User: My target is Mini-ribonuclease 3 from Acholeplasmatales: MKPELLNGANLAFIGDAFYELFIRKYLLDQNITNQNDLHRQCVKYVSAEGHNRIVAELEKTFTEEELVIFKRGRNHKYNISRKNLKKNEYLNSSGFEAVLGYLYLRGNIARAEEIATQAIAVIEAKNE

My starting design is a 68-residue minibinder: SLRELWRRAWRIFGKYAVPLSDSLAVRIGKKILRVSKKGSEREFRRFIRRARRELRALRRRERRRAAQ

Modelled complex:
């Protein structure tokens, strides 16, 4: 498959799954096994609000190629019912997911995991 | 500049920390974020040199274990 031919929504679709799987594995590796705790903790990392916090720190570290994909993920069709401050948050979330999806589909798993690990650090640094 | 040091720090993170373990990489990443917010280039350069040296040593030990 040629990931550069997929639209931003397609890339975000697979990137969402990749990132959530990565986060779930990470939380289990931290010995969090209570299901209520897992769900509560997971939301911190995978929510649109969480993605927006991640983007605020990490956008400046994206490569030129990744930035092109990030903008593509932000620019796919958007539901007009989200016209407030949450509109930008949703766009940044979709952009973040698109970058991960693109890297995953190109087989650059190492870079995708690097970004996902950076994302975890961003979320956890804020909580300290 | 702090921006250039920021990019350098994340390169070390990806090259040396991420391949070793997610937990270590997260800890290093949190330190990068904390040191960068202090705004001191001197402290940031010091952090980068120490992190690079320590992570390279850990990677060499891991490679030796894998090659036994």
């Amino acid at each position: 498959m040629k990931p550069e031919l997929l639209n931003g929504a397609n890339l975000a679709f697979i990137g969402d799954a990749f990132y959530e799987l990565f986060i779930r594995k990470y939380l289990l590796d931290q010995n969090i096994t209570n299901q209520n705790d897992l769900h509560r903790q997971c939301v911190k990392y995978v929510s649109a609000e969480g993605h927006n916090r991640i983007v605020a720190e990490l956008e400046k570290t994206f490569t030129e190629e990744e930035l092109v994909i990030f903008k593509r993920g932000r620019n796919h069709k958007y539901n007009i019912s989200r016209k407030n401050l949450k509109k930008n948050e949703y766009l940044n979330s979709s952009g973040f997911e698109a970058v991960l999806g693109y890297l995953y589909l190109r087989g650059n798993i190492a870079r995708a995991e690097e970004i996902a690990t950076q994302a975890i650090a961003v979320i956890e640094a804020k909580n300290e | 500049s702090l921006r250039e040091l920021w990019r350098r720090a994340w390169r070390i993170f990806g090259k040396y920390a991420v391949p070793l373990s997610d937990s270590l990489a997260v800890r290093i990443g949190k330190k990068i974020l904390r040191v960068s917010k202090k705004g001191s280039e001197r402290e940031f350069r010091r952090f980068i040199r120490r992190a690079r040296r320590e992570l390279r040593a850990l990677r060499r030990r891991e490679r030796r274990r894998a090659a036994q």

How does it sit on the target?

Advisor: It uses two helices. On the first, W6, W10 and F13 cover target K60, T61, E114, T117 and Q118. On the second, V26, K30 and L33 lie against target Y26 and the stretch from I120 to E128. Binder K30, R34 and K37 form salt bridges with target glutamates, and S23 hydrogen-bonds to target Q30. All structures and outcomes here are computed predictions, so real binding may differ.

User: Binder W6 rests on target K60 and T61. Binder K30 lies along target A121 and A125 and pairs with E124 and E128. What's the likely effect of W6->Q with K30->N?

Advisor: Likely a large loss in binding, so the starting design remains our reference, the best so far. The mutant cannot be placed reliably on the target. Losing an aromatic ring or a long, charged side chain could each be responsible.

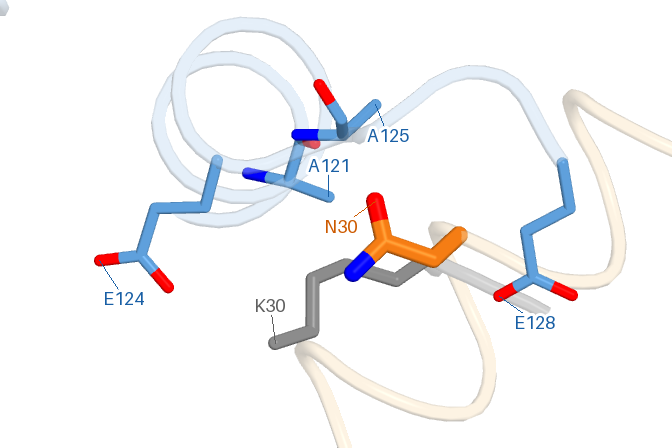
K30->N near target A121, E124, A125 and E128, with the old side chain gray, the new one orange and target residues blue. These views use one predicted model apiece and draw its polar contacts as dashes; the description keeps to bonds found in a majority of the models.

User: Binder R7 grazes target K60, and binder D22 sits near the like charge of target D29. After R7->Q and D22->N, does predicted binding go down?

Advisor: Yes, it goes down. Binder Q7 hydrogen-bonds to the backbone of target K60, and binder N22 brushes target F22 and T117. Binder K30 stops resting against target E128, which may contribute, though neither swap can be singled out.

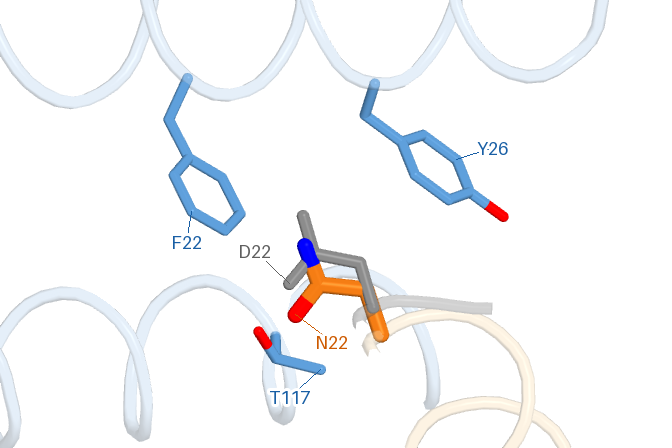
D22->N beside target F22, Y26 and T117.

User: Binder S36 has no lasting contact with the target. Tag the S36->K mutant as better, worse or a tie.

Advisor: Better, by a large predicted margin, and it becomes the reference. Binder K36 forms a salt bridge with target E57, and binder L33 now leans on that glutamate too, although binder S23 loses its bond to target Q30. Lysine probably supplies the reach and positive charge that serine lacks.

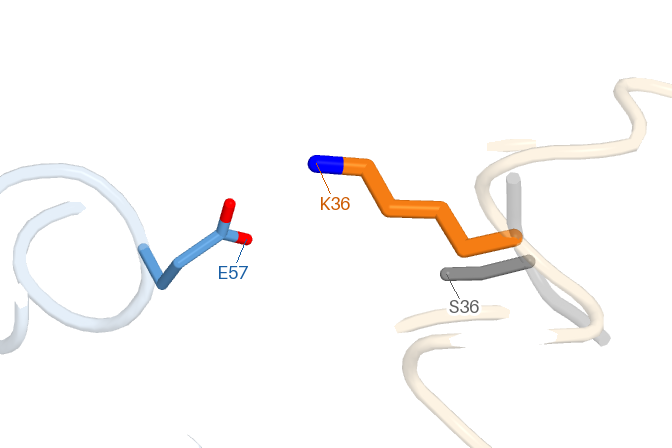
S36->K beside target E57.

User: Binder A25, in the second helix, only skims target T117. What's the likely effect of A25->G?

Advisor: Likely a large loss in binding, with no dependable bound arrangement. So faint a contact hardly explains it. Glycine makes the backbone more flexible and may destabilize the helix.

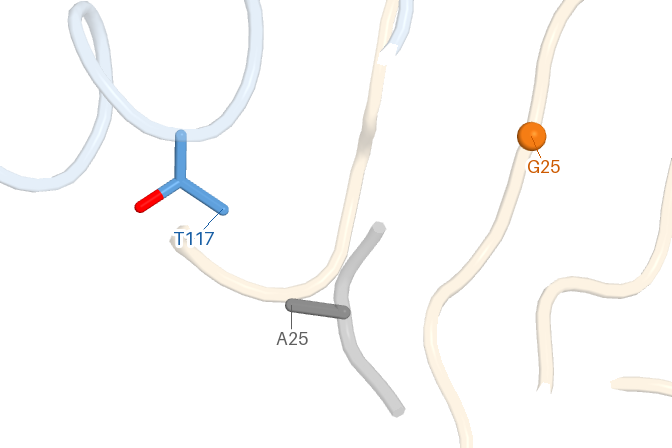
A25->G near target T117, with the mutant overlaid on the earlier design's pose.

User: Binder V18 grazes target E114, while binder K30 lies across target A121, E124 and A125 and pairs with the charge of E124. Does predicted binding fall after V18->H and K30->Q?

Advisor: Yes, it falls sharply, and no convincing complex emerges. Losing the salt bridge is a plausible cause, but this pair cannot separate that from the histidine's effect.

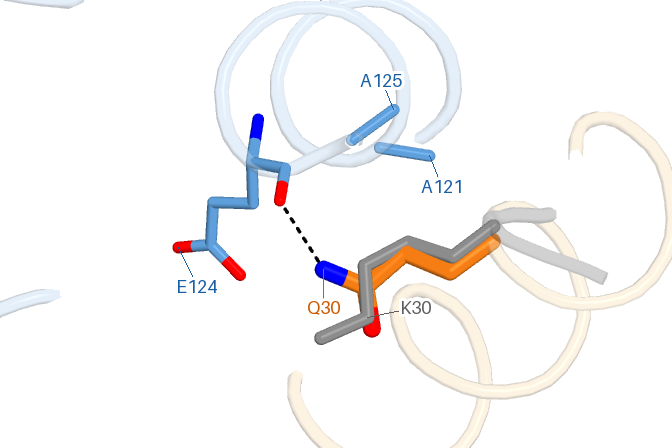
K30->Q beside target A121, E124 and A125.

User: Binder F13 sits against target E114, T117 and Q118. Is F13->T better, worse or a tie?

Advisor: Worse, by prediction. Binder T13 makes no lasting contact, and binder L33 leaves target A125. Binder W6 picks up target L58 and Q118, and binder W10 reaches target E114, but these gains apparently cannot replace the broad phenyl ring.

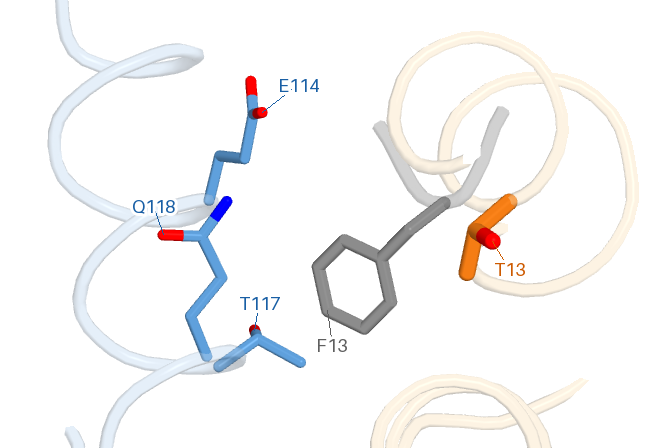
F13->T beside target E114, T117 and Q118.

User: Binder R7 brushes target K60, and binder R34 forms a salt bridge with target E128. What's the likely effect of R7->Y with R34->K?

Advisor: Likely a loss in binding. Binder Y7 settles on target K60 and T61 and hydrogen-bonds to the K60 backbone, while binder K34 holds no steady contact. The lost bridge may outweigh those gains, or tyrosine may carry a cost the contacts don't show.

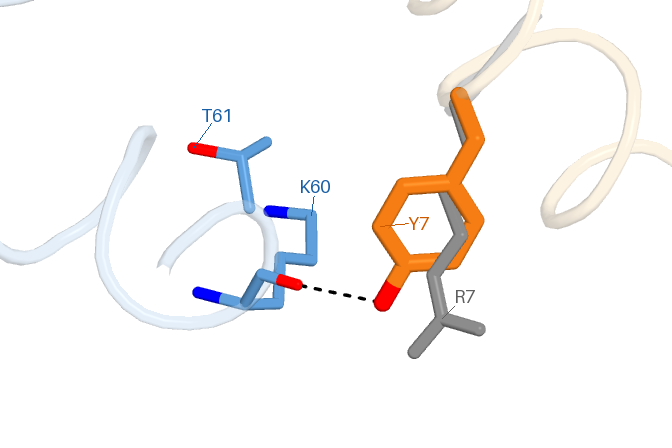
R7->Y beside target K60 and T61.

User: Binder K30 and R34 pair with target E124 and E128, respectively. After K30->N and R34->W, is binding expected to go down?

Advisor: Yes, it is expected to drop steeply, and the mutant's position is too uncertain to assign contacts. Removing two positive charges probably leaves the second helix poorly matched to this acidic stretch.

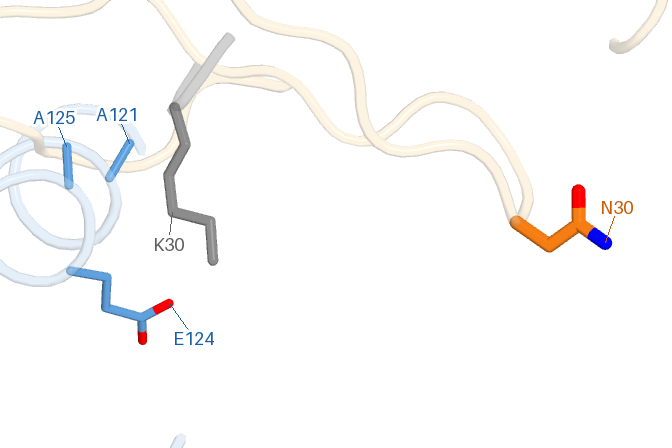
K30->N near target A121, E124 and A125, with the mutant overlaid on the earlier design's pose.

User: Binder K30 spans target A121, E124 and A125. How would you tag K30->Q alone: better, worse or a tie?

Advisor: Far worse in the prediction, with no reliable placement, so this swap is damaging even without V18->H. Glutamine is fairly long but neutral, which suggests that lysine's charge pairing with target E124 matters, perhaps along with the fit of its carbon chain.

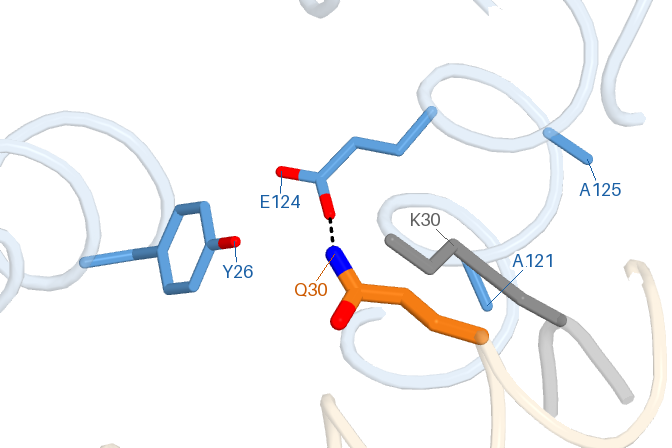
K30->Q among target Y26, A121, E124 and A125.

User: Binder D22 is close to target D29, and binder R34 pairs with target E128. What's the likely effect of D22->T with R34->K?

Advisor: Likely a gain in binding, and both swaps join K36 in the reference. Binder T22 nestles against target Y26, while binder K34 has no steady partner. Threonine plausibly helps by removing charge repulsion and offering the ring a methyl group, but neither swap is tested alone.

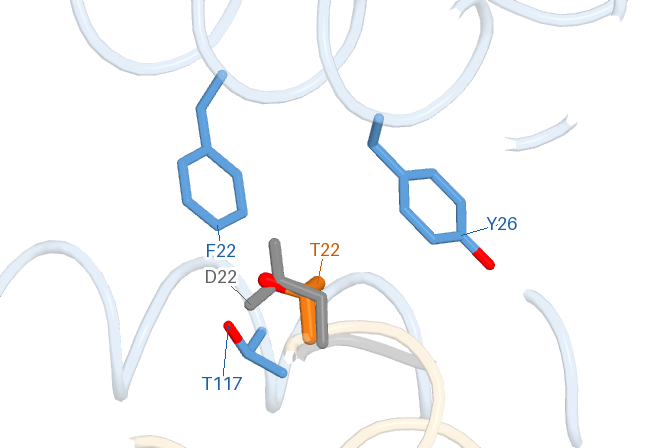
D22->T beside target F22, Y26 and T117.

User: In this reference, binder F13 still covers target E114, T117 and Q118. Does F13->T lower predicted binding here?

Advisor: Yes, greatly. Binder T13 only grazes target Q118, although binder S23 regains its hydrogen bond to target Q30. Again, threonine seems too small to cover the patch.

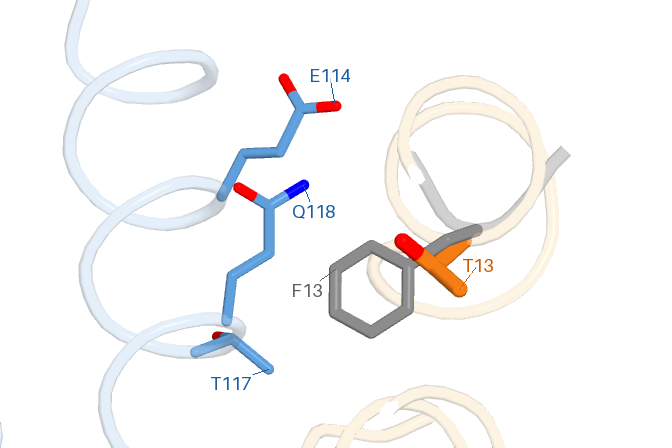
F13->T near target E114, T117 and Q118.

User: Binder W6 lies on target K60 and T61, and binder F13 on target E114, T117 and Q118. Tag W6->T with F13->T as better, worse or a tie.

Advisor: Worse, as modelled. Binder T6 and R3 contact target K60, binder T13 hydrogen-bonds to target Q118, and binder W10 leans on and hydrogen-bonds to target E57. Binder V26 and L33 lose target Y26 and A121, respectively. The loss is milder than with F13->T alone, so a smaller residue at position 6 may let the binder settle differently.

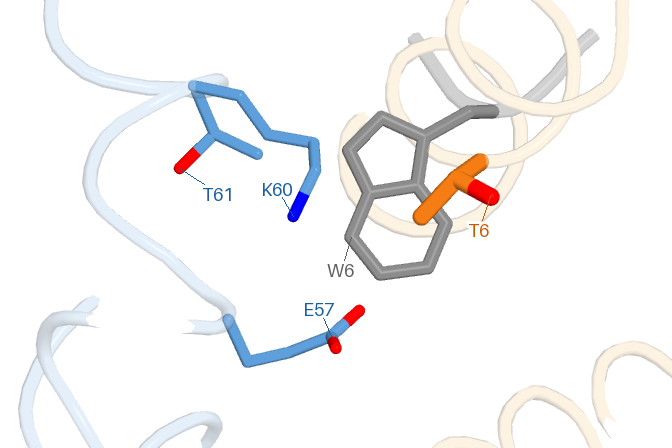
W6->T beside target E57, K60 and T61.

User: Binder W10 rests on target Q118, and binder K30 on target A121, E124 and A125. What's the likely effect of W10->S with K30->S?

Advisor: Likely a large loss in binding, without a trustworthy bound structure. Serine cannot replace the salt bridge to target E124, which fits the other K30 mutants. The tryptophan's share of the loss is unknown.

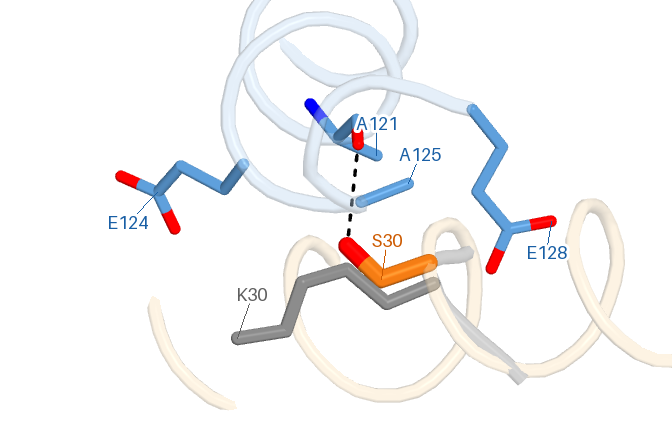
K30->S beside target A121, E124, A125 and E128.

User: Binder W6 contacts target K60 and T61, while binder S23 just reaches target Q30. Does predicted binding go down after W6->T and S23->R?

Advisor: No, it goes up instead, and both swaps enter the reference. Binder R23 hydrogen-bonds to target Q30 and the backbone of target D29. Binder T6 has no lasting contact, and binder L33 loses target A121. Arginine's reach and hydrogen-bond donors may secure this end of the second helix, though W6->T could also contribute.

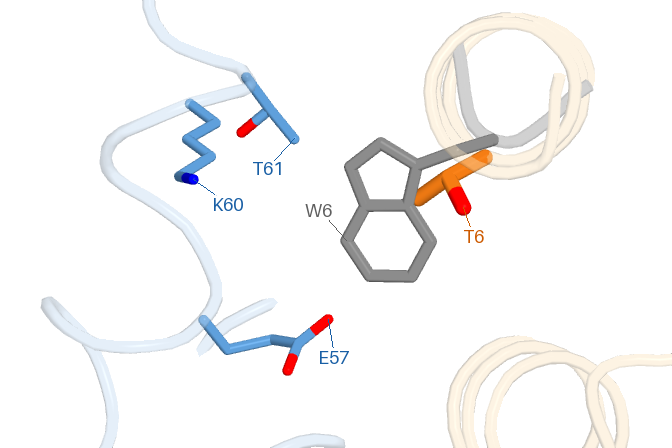
W6->T near target E57, K60 and T61.

User: Binder F13 covers target E114, T117 and Q118, and binder A25 skims T117. Is F13->M with A25->L better, worse or a tie?

Advisor: Worse, by prediction. Binder M13 only brushes target T117 and Q118, and binder L25 still just skims T117. Binder V18 loses its hold on target E114, while binder R3 gains target K60 and binder W10 gains target L58 and T61. Flexible methionine may substitute poorly for a flat ring, but leucine could share the blame.

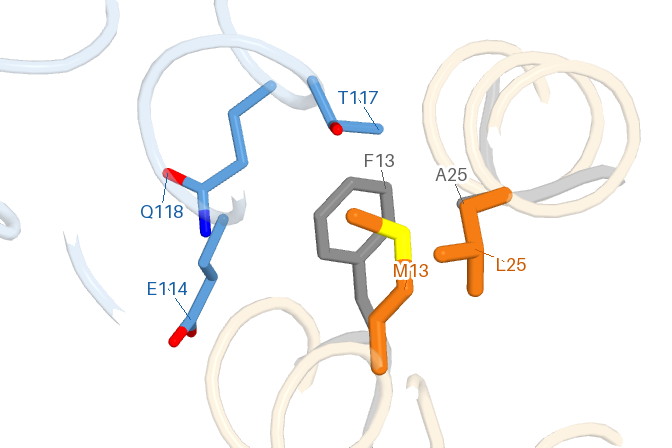
F13->M and A25->L beside target E114, T117 and Q118.

User: Binder V26 is tucked against target Y26 and I120. What's the likely effect of V26->Y?

Advisor: Likely a large loss in binding, with no well-defined complex. Tyrosine is probably too bulky for the space valine fills.

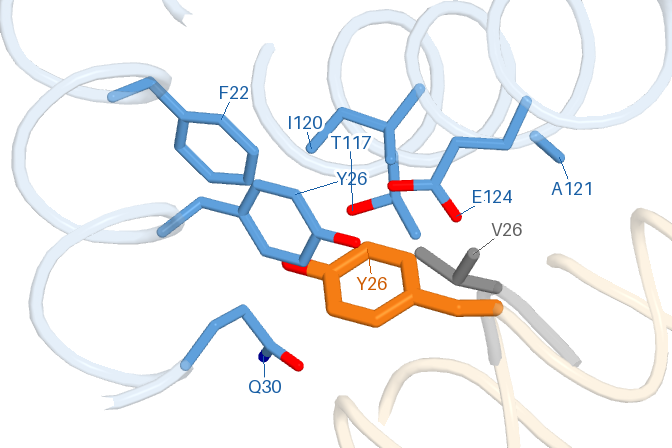
Binder V26->Y among target F22, Y26, Q30, T117, I120, A121 and E124.

User: Which design comes out best overall?

Advisor: The one carrying W6->T, D22->T, S23->R, R34->K and S36->K. It is predicted to bind far better than the start, with a confidently modelled interface.

Its sequence is: SLRELTRRAWRIFGKYAVPLSTRLAVRIGKKILKVKKKGSEREFRRFIRRARRELRALRRRERRRAAQ

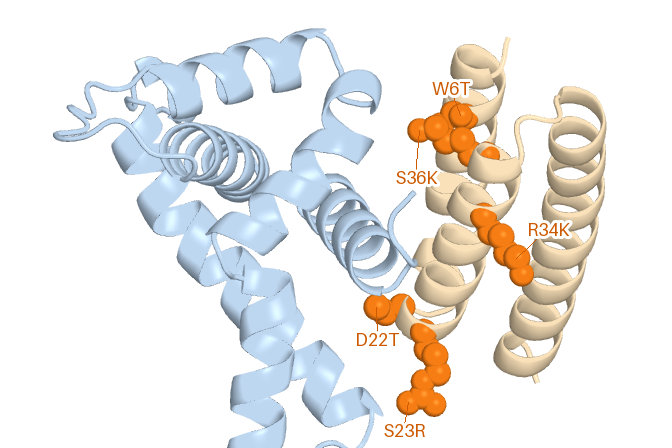
The whole final complex, with the target pale blue, the binder pale orange and side chains that differ from the start as orange spheres.

User: What does this target want from a binder?

Advisor: The predictions favor a nonpolar center bordered by long, positive side chains. In the center, they favor an aromatic ring at binder position 13 over target E114, T117 and Q118, and a compact hydrophobic residue at binder position 26 against target Y26 and I120. Binder W10, V18 and L33 extend that surface.

Around it, they favor lysines at binder positions 30 and 36, paired with target E124 and E57. A small neutral residue like threonine at 22 and a long hydrogen-bond donor like arginine at 23 also appear suitable, though both arrive in paired swaps. The best design manages without binder W6 or the salt bridge from position 34.

The predictions argue against neutralizing binder K30, removing the ring at 13, crowding position 26 with a bulky residue, or putting glycine into the helix at 25.